# Fitting a nanobody to a DUF4537 domain

How can a binder satisfy a surface where acidic side chains lie beside aromatic rings? Covering a ring is usually favorable, but taking water away from a carboxylate has a cost. This site on a DUF4537 domain-containing protein from an Acidobacteriota bacterium poses both problems at once. Every structure and binding verdict here comes from computation, not experiment.

Target sequence: MPAKAEFKPKAGDRVLAEWGSETFEEATIKSVEGGKAQVVFGDNSENSVKLPEEVMPIPSTAIKVAPGDYVLGQYPFQKAMWIGGRVNSANGATVNIKFSNTDADSDVPADKVVKAPDYMIPAIKKDLNQ

Starting nanobody: QVQLQESGGGLVQPGGSLRLSCAASGSISSIRTTGWYRQAPGKQREQVATISSLGVTDYADSVKGRFTISRDNAKNTVYLQMNSLKPEDTAVYYCNAFFHKDLGKFSISWGQGTQVTVSS

This is the structural model for those sequences.
Amino acid sequence: MPAKAEFKPKAGDRVLAEWGSETFEEATIKSVEGGKAQVVFGDNSENSVKLPEEVMPIPSTAIKVAPGDYVLGQYPFQKAMWIGGRVNSANGATVNIKFSNTDADSDVPADKVVKAPDYMIPAIKKDLNQ
Amino acid sequence: QVQLQESGGGLVQPGGSLRLSCAASGSISSIRTTGWYRQAPGKQREQVATISSLGVTDYADSVKGRFTISRDNAKNTVYLQMNSLKPEDTAVYYCNAFFHKDLGKFSISWGQGTQVTVSS
């Protein structure tokens, strides 16, 4: 539980911020006020996100995952986007993730994967027909 | 749901130019980011250029100064102007789009590809 009390994003911090119901995107905190953060994405668009749940640190170390886990993984063809998917396999360095039923599964470096926030899991399951 | 159709590929001599087009059809609420990727035989698909809905572009180092991505929102079309073409630009070029759907979801679409061959 210390991460919740210790994660206090401030202006200038680089974070993952919620972009959609299955997606976080790399962003810079512009300001923090009233339980919300204003963020700027790489394309200069802005959004207001709720603290603490709609922002997270950009991971720097690999997490342990198992087949069937729901995750956000850095999408290989748009690396600012961290997209909800389901783990097929993991080998310590690489996690194979199903992001879509209509595209090939993708290998993602293990340090570019986080567990999906609980509130996102229903949407990810529905998209993947679970 | 969204269909992407590439066109404009072909055979061209070194130093020549081509303009690729990617037209989107189907049900779209908005396109967040679209771009061009390429895959040469025996190589992994790689980013060439992307453009966001606000016009922010990103280019692979190997094409900077030679290629220009642009978009026409009224036609739901993205263009890649390729100048000063080199043999190493030979590849199948794919269009890709990230777009919103209902309920705040995103979707990813790929085109079928168009061949670009640069040969004397």

Numbering runs sequentially along each chain, not by an antibody scheme. Every replacement is made in the nanobody, on the running best, which is initially the starting design.

## R to V at position 32, S to R at position 52

What happens when CDR1 loses an arginine and CDR2 gains one?

Result: The modelled interface deteriorates, so the starting design stays. Binder R52 takes over the salt bridges to target E25 and D43, while V32 still touches target W19. Supplying the charge from another position apparently does not compensate.

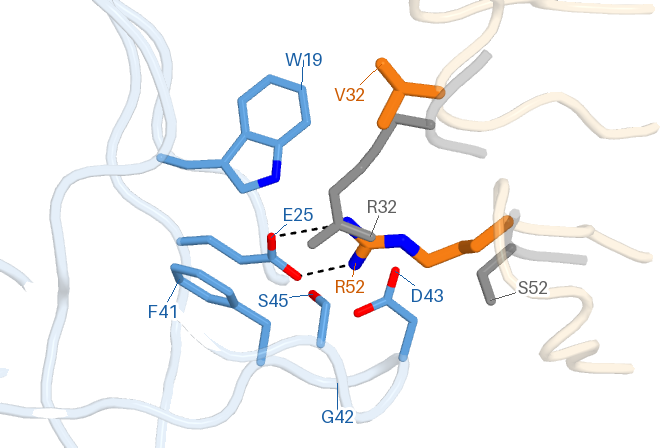
R to V at position 32 and S to R at position 52, with old side chains gray, new ones orange, and target residues including W19, E25 and D43 blue. Dashes in these pictures mark polar contacts in a single prediction; the description keeps to bonds found in a majority of the models.

## H to K at position 100, K to R at position 101, F to A at position 106

How does CDR3 fare with different basic residues and a trimmed side chain?

Result: This mutant is predicted to bind more tightly and becomes the running best. Binder K100 keeps histidine's contact with target W19 and adds a hydrogen bond to its backbone. R101 grazes target D127, and the binder's L103 backbone bonds to target S21. These gains may outweigh the packing that A106 gives up on target T23 and I83.

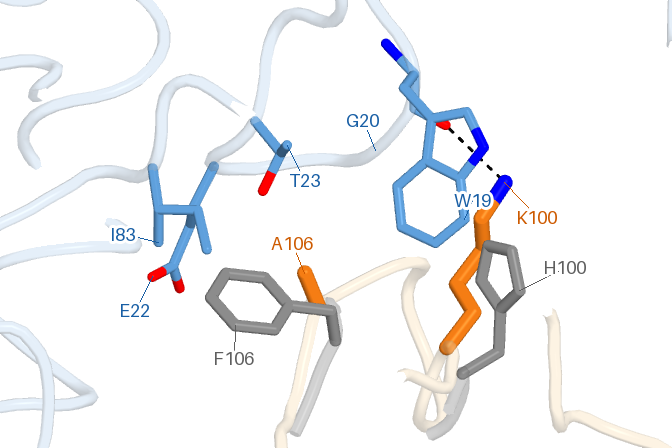
F to A at position 106 and H to K at position 100, near target W19, T23 and I83.

## K to G at position 100, R to T at position 101, A to F at position 106

What if CDR3 sheds those charges and regains its phenylalanine?

Result: Predicted binding is weaker, and the mutant is dropped. Binder F106 reaches target M81 and I83, but G100 loses the hydrogen bond to target W19 and T101 has no lasting partner. The restored ring seems unable to cover those losses.

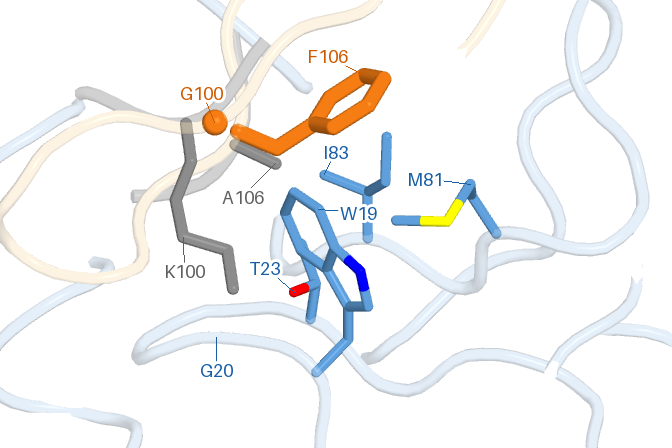
A to F at position 106 and K to G at position 100, near target W19, M81 and I83.

## R to F at position 32, A to T at position 106

What do a ring in CDR1 and a hydroxyl in CDR3 do?

Result: They are expected to reduce affinity sharply, and neither is kept. Binder F32 lies against target W19 and M81, and T106 hydrogen-bonds to target T23. The salt bridges to target E25 and D43 vanish, probably leaving those acids poorly satisfied beside a nonpolar ring.

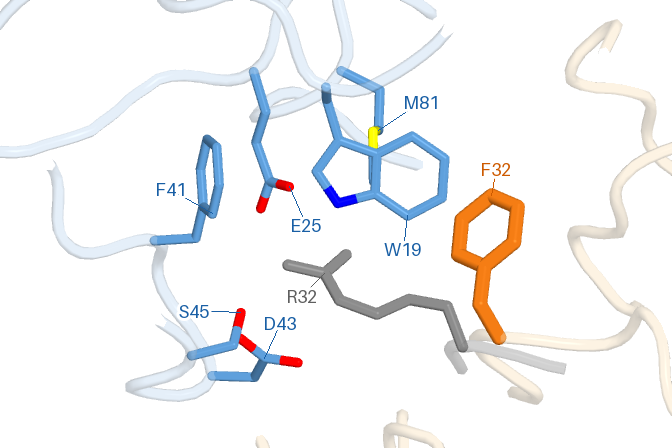
R to F at position 32, near target W19, E25, D43 and M81.

## K to H at position 105, I to K at position 108

Does it matter where CDR3 carries this lysine?

Result: The mutant is predicted to bind worse and is set aside. Binder H105 loses lysine's salt bridge to target D127 and its contact with target E22. K108 rests on target Y75 and F99, where its charge finds no acidic partner. Either change could be responsible.

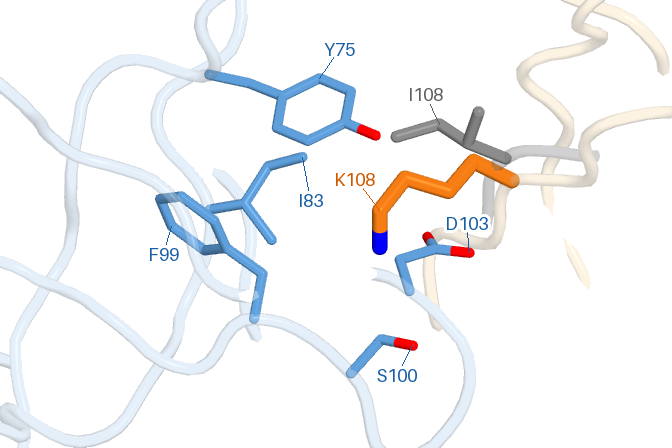
I to K at position 108, near target Y75 and F99.

## R to S at position 32, I to F at position 108

What follows from a smaller residue in CDR1 and a larger one in CDR3?

Result: The pair is predicted to diminish binding, so the running best stands. Binder F108 spreads beyond target Y75 to I83, F99 and S100, but S32 forms no salt bridges with target E25 and D43. Broader packing appears insufficient to replace that charge pairing.

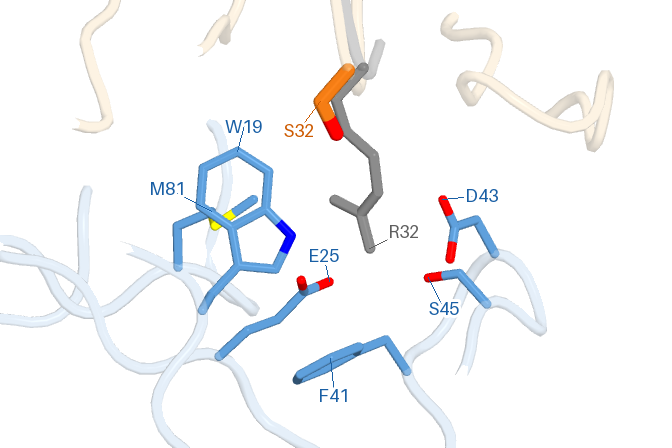
R to S at position 32, near target W19, E25 and D43.

## V to Y at position 56, F to I at position 98, K to Y at position 105

How does the interface respond to redistributing rings across CDR2 and CDR3?

Result: Predicted binding is about the same, and the running best is retained. Binder Y56 touches target D43 as valine does, while I98 exchanges target W19 for Y75. Y105 gives up the salt bridge to target D127 and meets A123. A new hydrogen bond from binder T33 to target Q78 may help offset the losses.

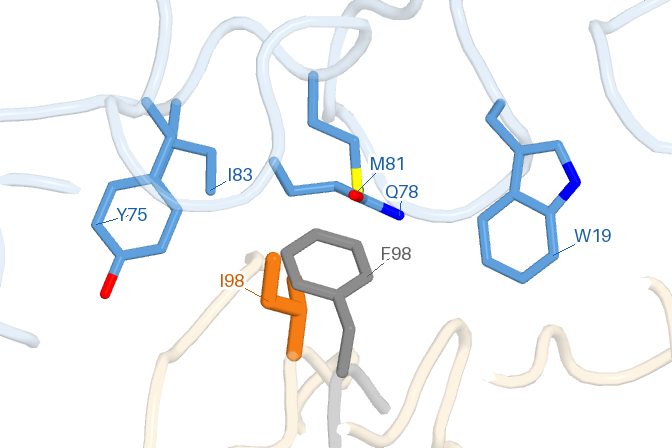
F to I at position 98, near target W19, Y75, Q78, M81 and I83.

## S to L at position 52, I to V at position 108

What comes of adding aliphatic bulk to CDR2 while trimming it in CDR3?

Result: The modelled interface deteriorates, and both replacements are discarded. Binder V108 still contacts target Y75. L52 sets a greasy side chain against target D43, plausibly a poorer neighbor than serine, and binder V56 loses touch with that acid.

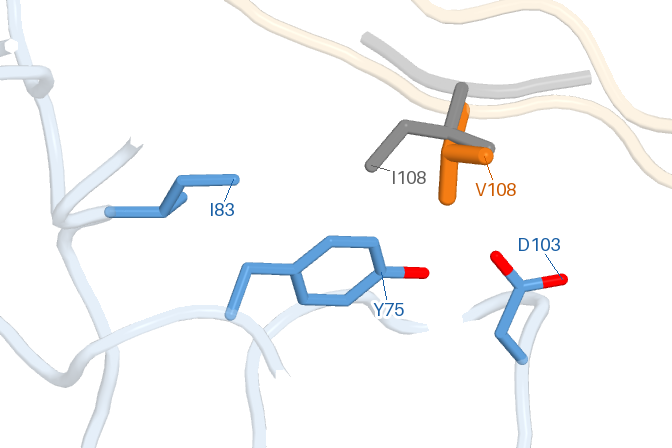
I to V at position 108, near target Y75 and I83.

## R to Y at position 32, R to F at position 101

What if aromatic residues replace these CDR1 and CDR3 arginines?

Result: The mutant is predicted to bind more weakly and is not kept. Binder Y32 hydrogen-bonds to target E25 and D43, but a neutral hydroxyl may serve them less well than a cation. F101 also loses arginine's faint contact with target D127.

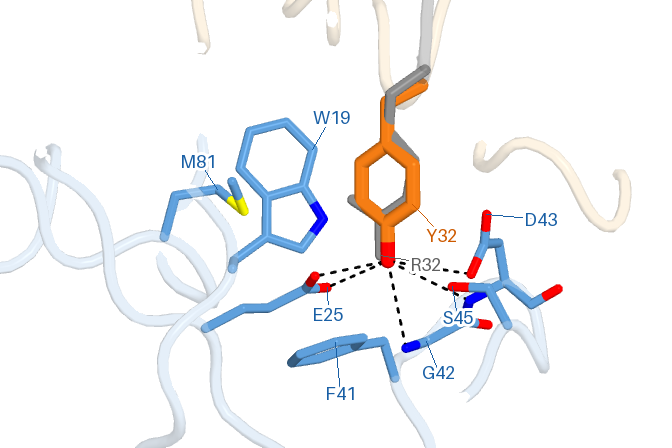
R to Y at position 32, near target W19, E25 and D43.

## S to L at position 52, F to W at position 98

How does the site respond to larger side chains in both CDR2 and CDR3?

Result: Predicted binding is far worse, leaving the running best unchanged. Beforehand, binder S52 meets target D43, and F98 sits among target W19, Q78, M81 and I83. The mutant cannot be placed reliably, so crowding is only a guess.

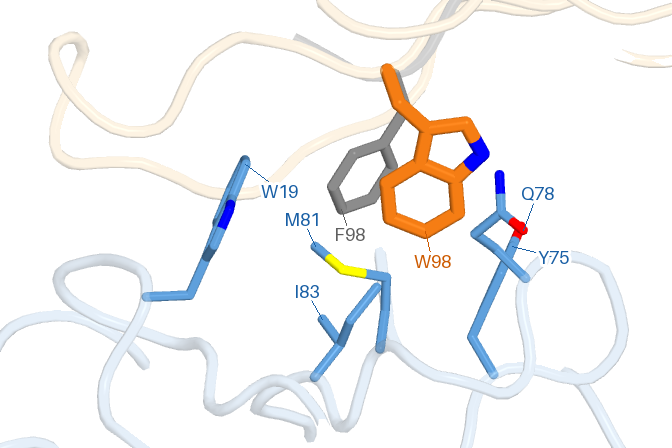
F to W at position 98, with target W19, Q78, M81 and I83.

## T to L at position 33, F to Y at position 98

What happens when CDR1 loses a hydroxyl and the CDR3 ring gains one?

Result: These replacements are expected to reduce affinity and are dropped. Binder L33 presses more fully on target Q78, and Y98 hydrogen-bonds to target T23 but leaves Q78. The backbone bond from binder L103 to target S21 also goes. These mixed changes give no clear cause.

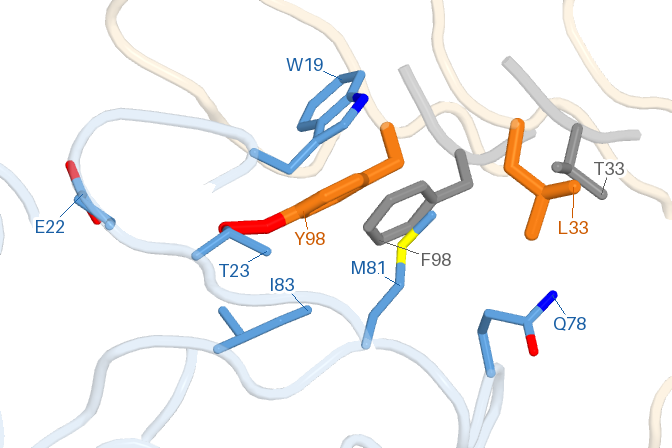
F to Y at position 98 and T to L at position 33, near target T23 and Q78.

## R to K at position 32

Does the kind of cation in CDR1 matter?

Result: Lysine is predicted to boost binding and joins the running best. It preserves the salt bridges to target E25 and D43 and the contact with W19, while packing against M81 in place of D43. Binder T33 and Y37 also engage target Q78. The slimmer charged group may let its neighbors settle closer.

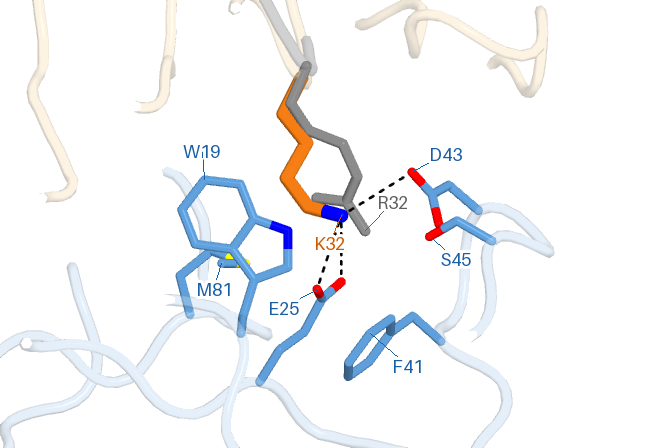
R to K at position 32, near target W19, E25, D43 and M81.

## N to W at position 96

What does a large ring do at the base of CDR3?

Result: The modelled interface deteriorates markedly, so asparagine stays. Binder N96 has no stable target contact, whereas W96 reaches target Q78. Binder T33 and F98 both lose Q78, suggesting that tryptophan displaces useful packing.

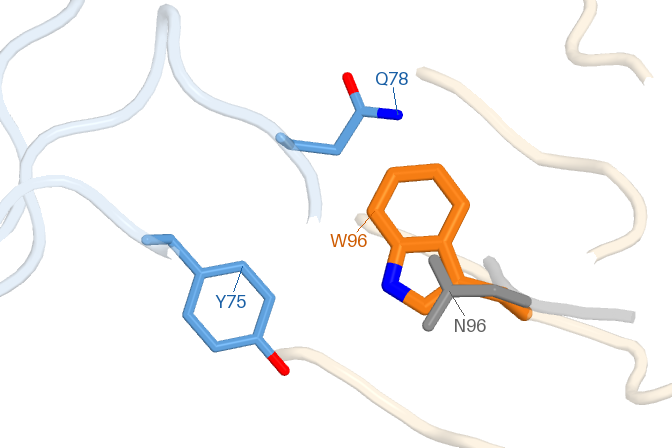
N to W at position 96, near target Y75 and Q78.

## L to D at position 103, I to V at position 108

How does CDR3 fare with an acid and a shorter branched residue?

Result: The mutant is predicted to bind better, and both replacements carry forward. The contacts do not explain why. Binder D103 keeps the backbone bond to target S21 but brings a like charge near target D127, and V108 simply remains on target Y75.

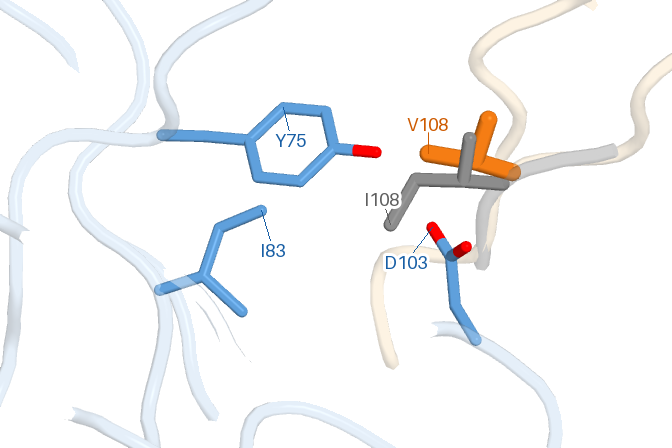
I to V at position 108, near target Y75 and I83.

## K to A at position 32, K to H at position 105

What if CDR1 and CDR3 each give up a lysine?

Result: Binding is predicted to be much weaker, and the mutant is rejected. Binder A32 loses the salt bridges to target E25 and D43, and H105 loses those to target E22 and D127, though it still touches both. The nanobody shifts, and its D103 and G104 backbones release target S21. Both lost charges may contribute.

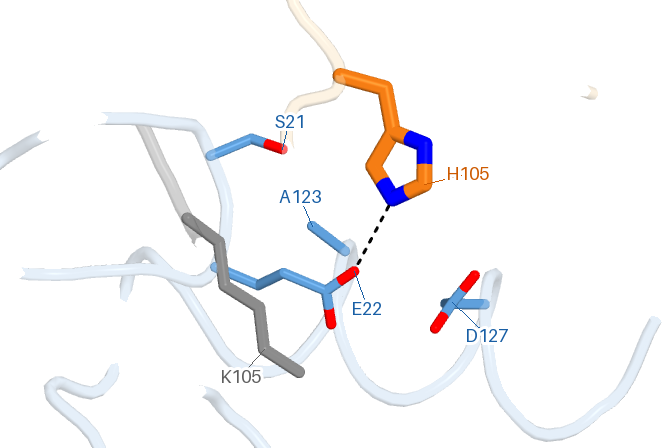
K to H at position 105, near target S21, E22 and D127, with the old binder laid onto the new pose.

## K to T at position 105

What does threonine do on its own at this CDR3 position?

Result: It is predicted to diminish binding greatly, so the running best stands. Binder T105 only brushes target S21 and E22, without lysine's salt bridges to E22 and D127. The backbone bonds from binder D103 and G104 to target S21 disappear too, suggesting that lysine helps seat the loop in this design.

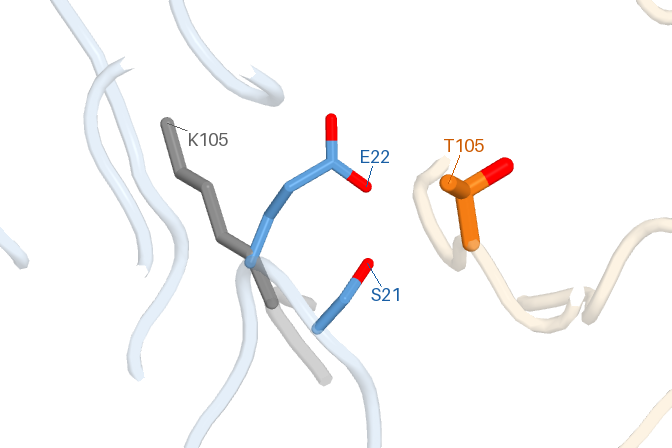
K to T at position 105, near target S21 and E22, with the old binder laid onto the new pose.

## F to W at position 99, K to T at position 105

What happens when the same threonine comes with a larger ring elsewhere in CDR3?

Result: The modelled interface improves, and this mutant becomes the running best. Binder T105 still lacks the salt bridges, but keeps the backbone bond to target S21 and the contact with E22. The neighboring bonds to S21 survive, and the binder's A106 backbone gains one to target E22.

Since threonine alone fares so poorly, binder W99 makes the difference. Like phenylalanine, it scarcely meets target W19, so it may act by shaping the loop.

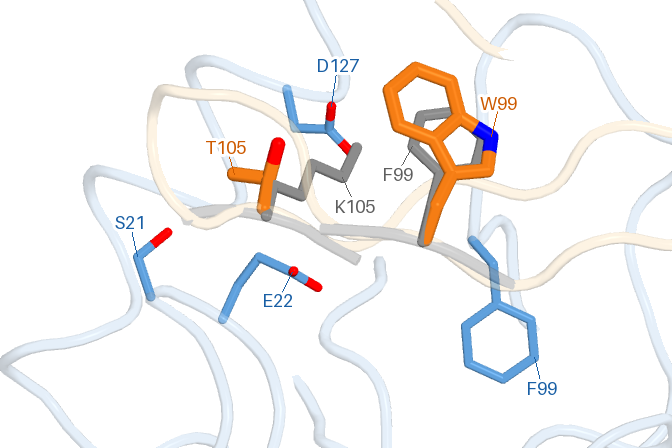
K to T at position 105 and F to W at position 99, with target S21, E22 and D127.

## K to H at position 100, R to K at position 101

How do other basic side chains fare at these CDR3 positions?

Result: The pair is expected to reduce affinity substantially and is not kept. Binder H100 still bonds to the target's W19 backbone, and K101 retains arginine's salt bridge to target D127. The cost may lie further along the loop, where binder D103 and A106 lose their backbone bonds to target S21 and E22.

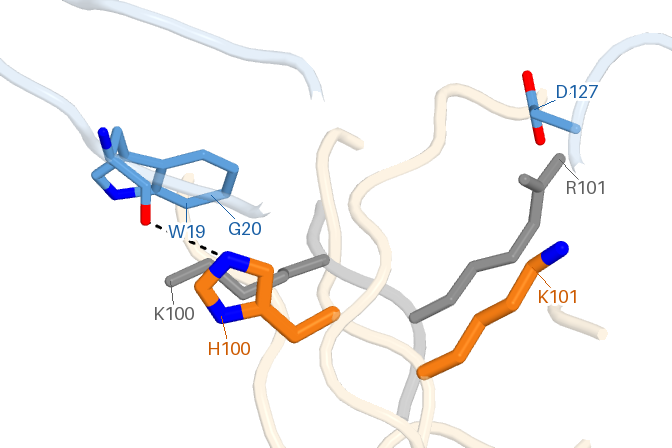
K to H at position 100 and R to K at position 101, near target W19, G20 and D127.

## Which design is best overall?

The last running best is predicted to bind far better than the start, and its interface is modelled with confidence. It carries R to K at position 32, F to W at 99, H to K at 100, K to R at 101, L to D at 103, K to T at 105, F to A at 106 and I to V at 108.

Final nanobody: QVQLQESGGGLVQPGGSLRLSCAASGSISSIKTTGWYRQAPGKQREQVATISSLGVTDYADSVKGRFTISRDNAKNTVYLQMNSLKPEDTAVYYCNAFWKRDDGTASVSWGQGTQVTVSS

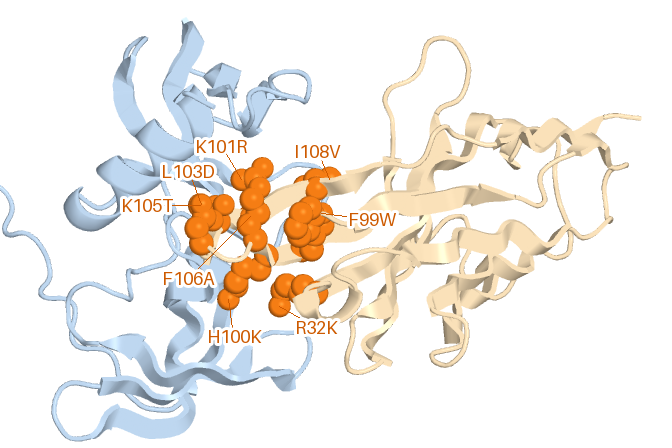
The final complex, with the target pale blue, the binder pale orange and side chains that differ from the start as orange spheres.

## What does this target want from a binder?

The predictions favor a cation at binder position 32, with lysine ahead of arginine, to pair with target E25 and D43 while lying against W19. They also favor nonpolar cover for the target's rings. Binder F98 sits among target W19, Y75, M81 and I83, V108 meets target Y75, and the nanobody's unvaried framework residues Y37, R45 and W110 surround target F77.

In CDR3, the favored design has K100 bonding to the target's W19 backbone, R101 pairing with target D127, and the backbone of positions 103 to 106 lying along target S21 and E22. Position 105 depends on context: lysine suits a binder with F99, while threonine is favored only alongside W99.

The predictions argue against tryptophan at position 96. Less directly, because these replacements come with others, they disfavor a neutral residue at 32, leucine or arginine at 52, and rings larger than phenylalanine at 98. Added contacts generally bring no predicted gain when they cost the charge pairing at position 32 or the backbone hydrogen bonds of CDR3.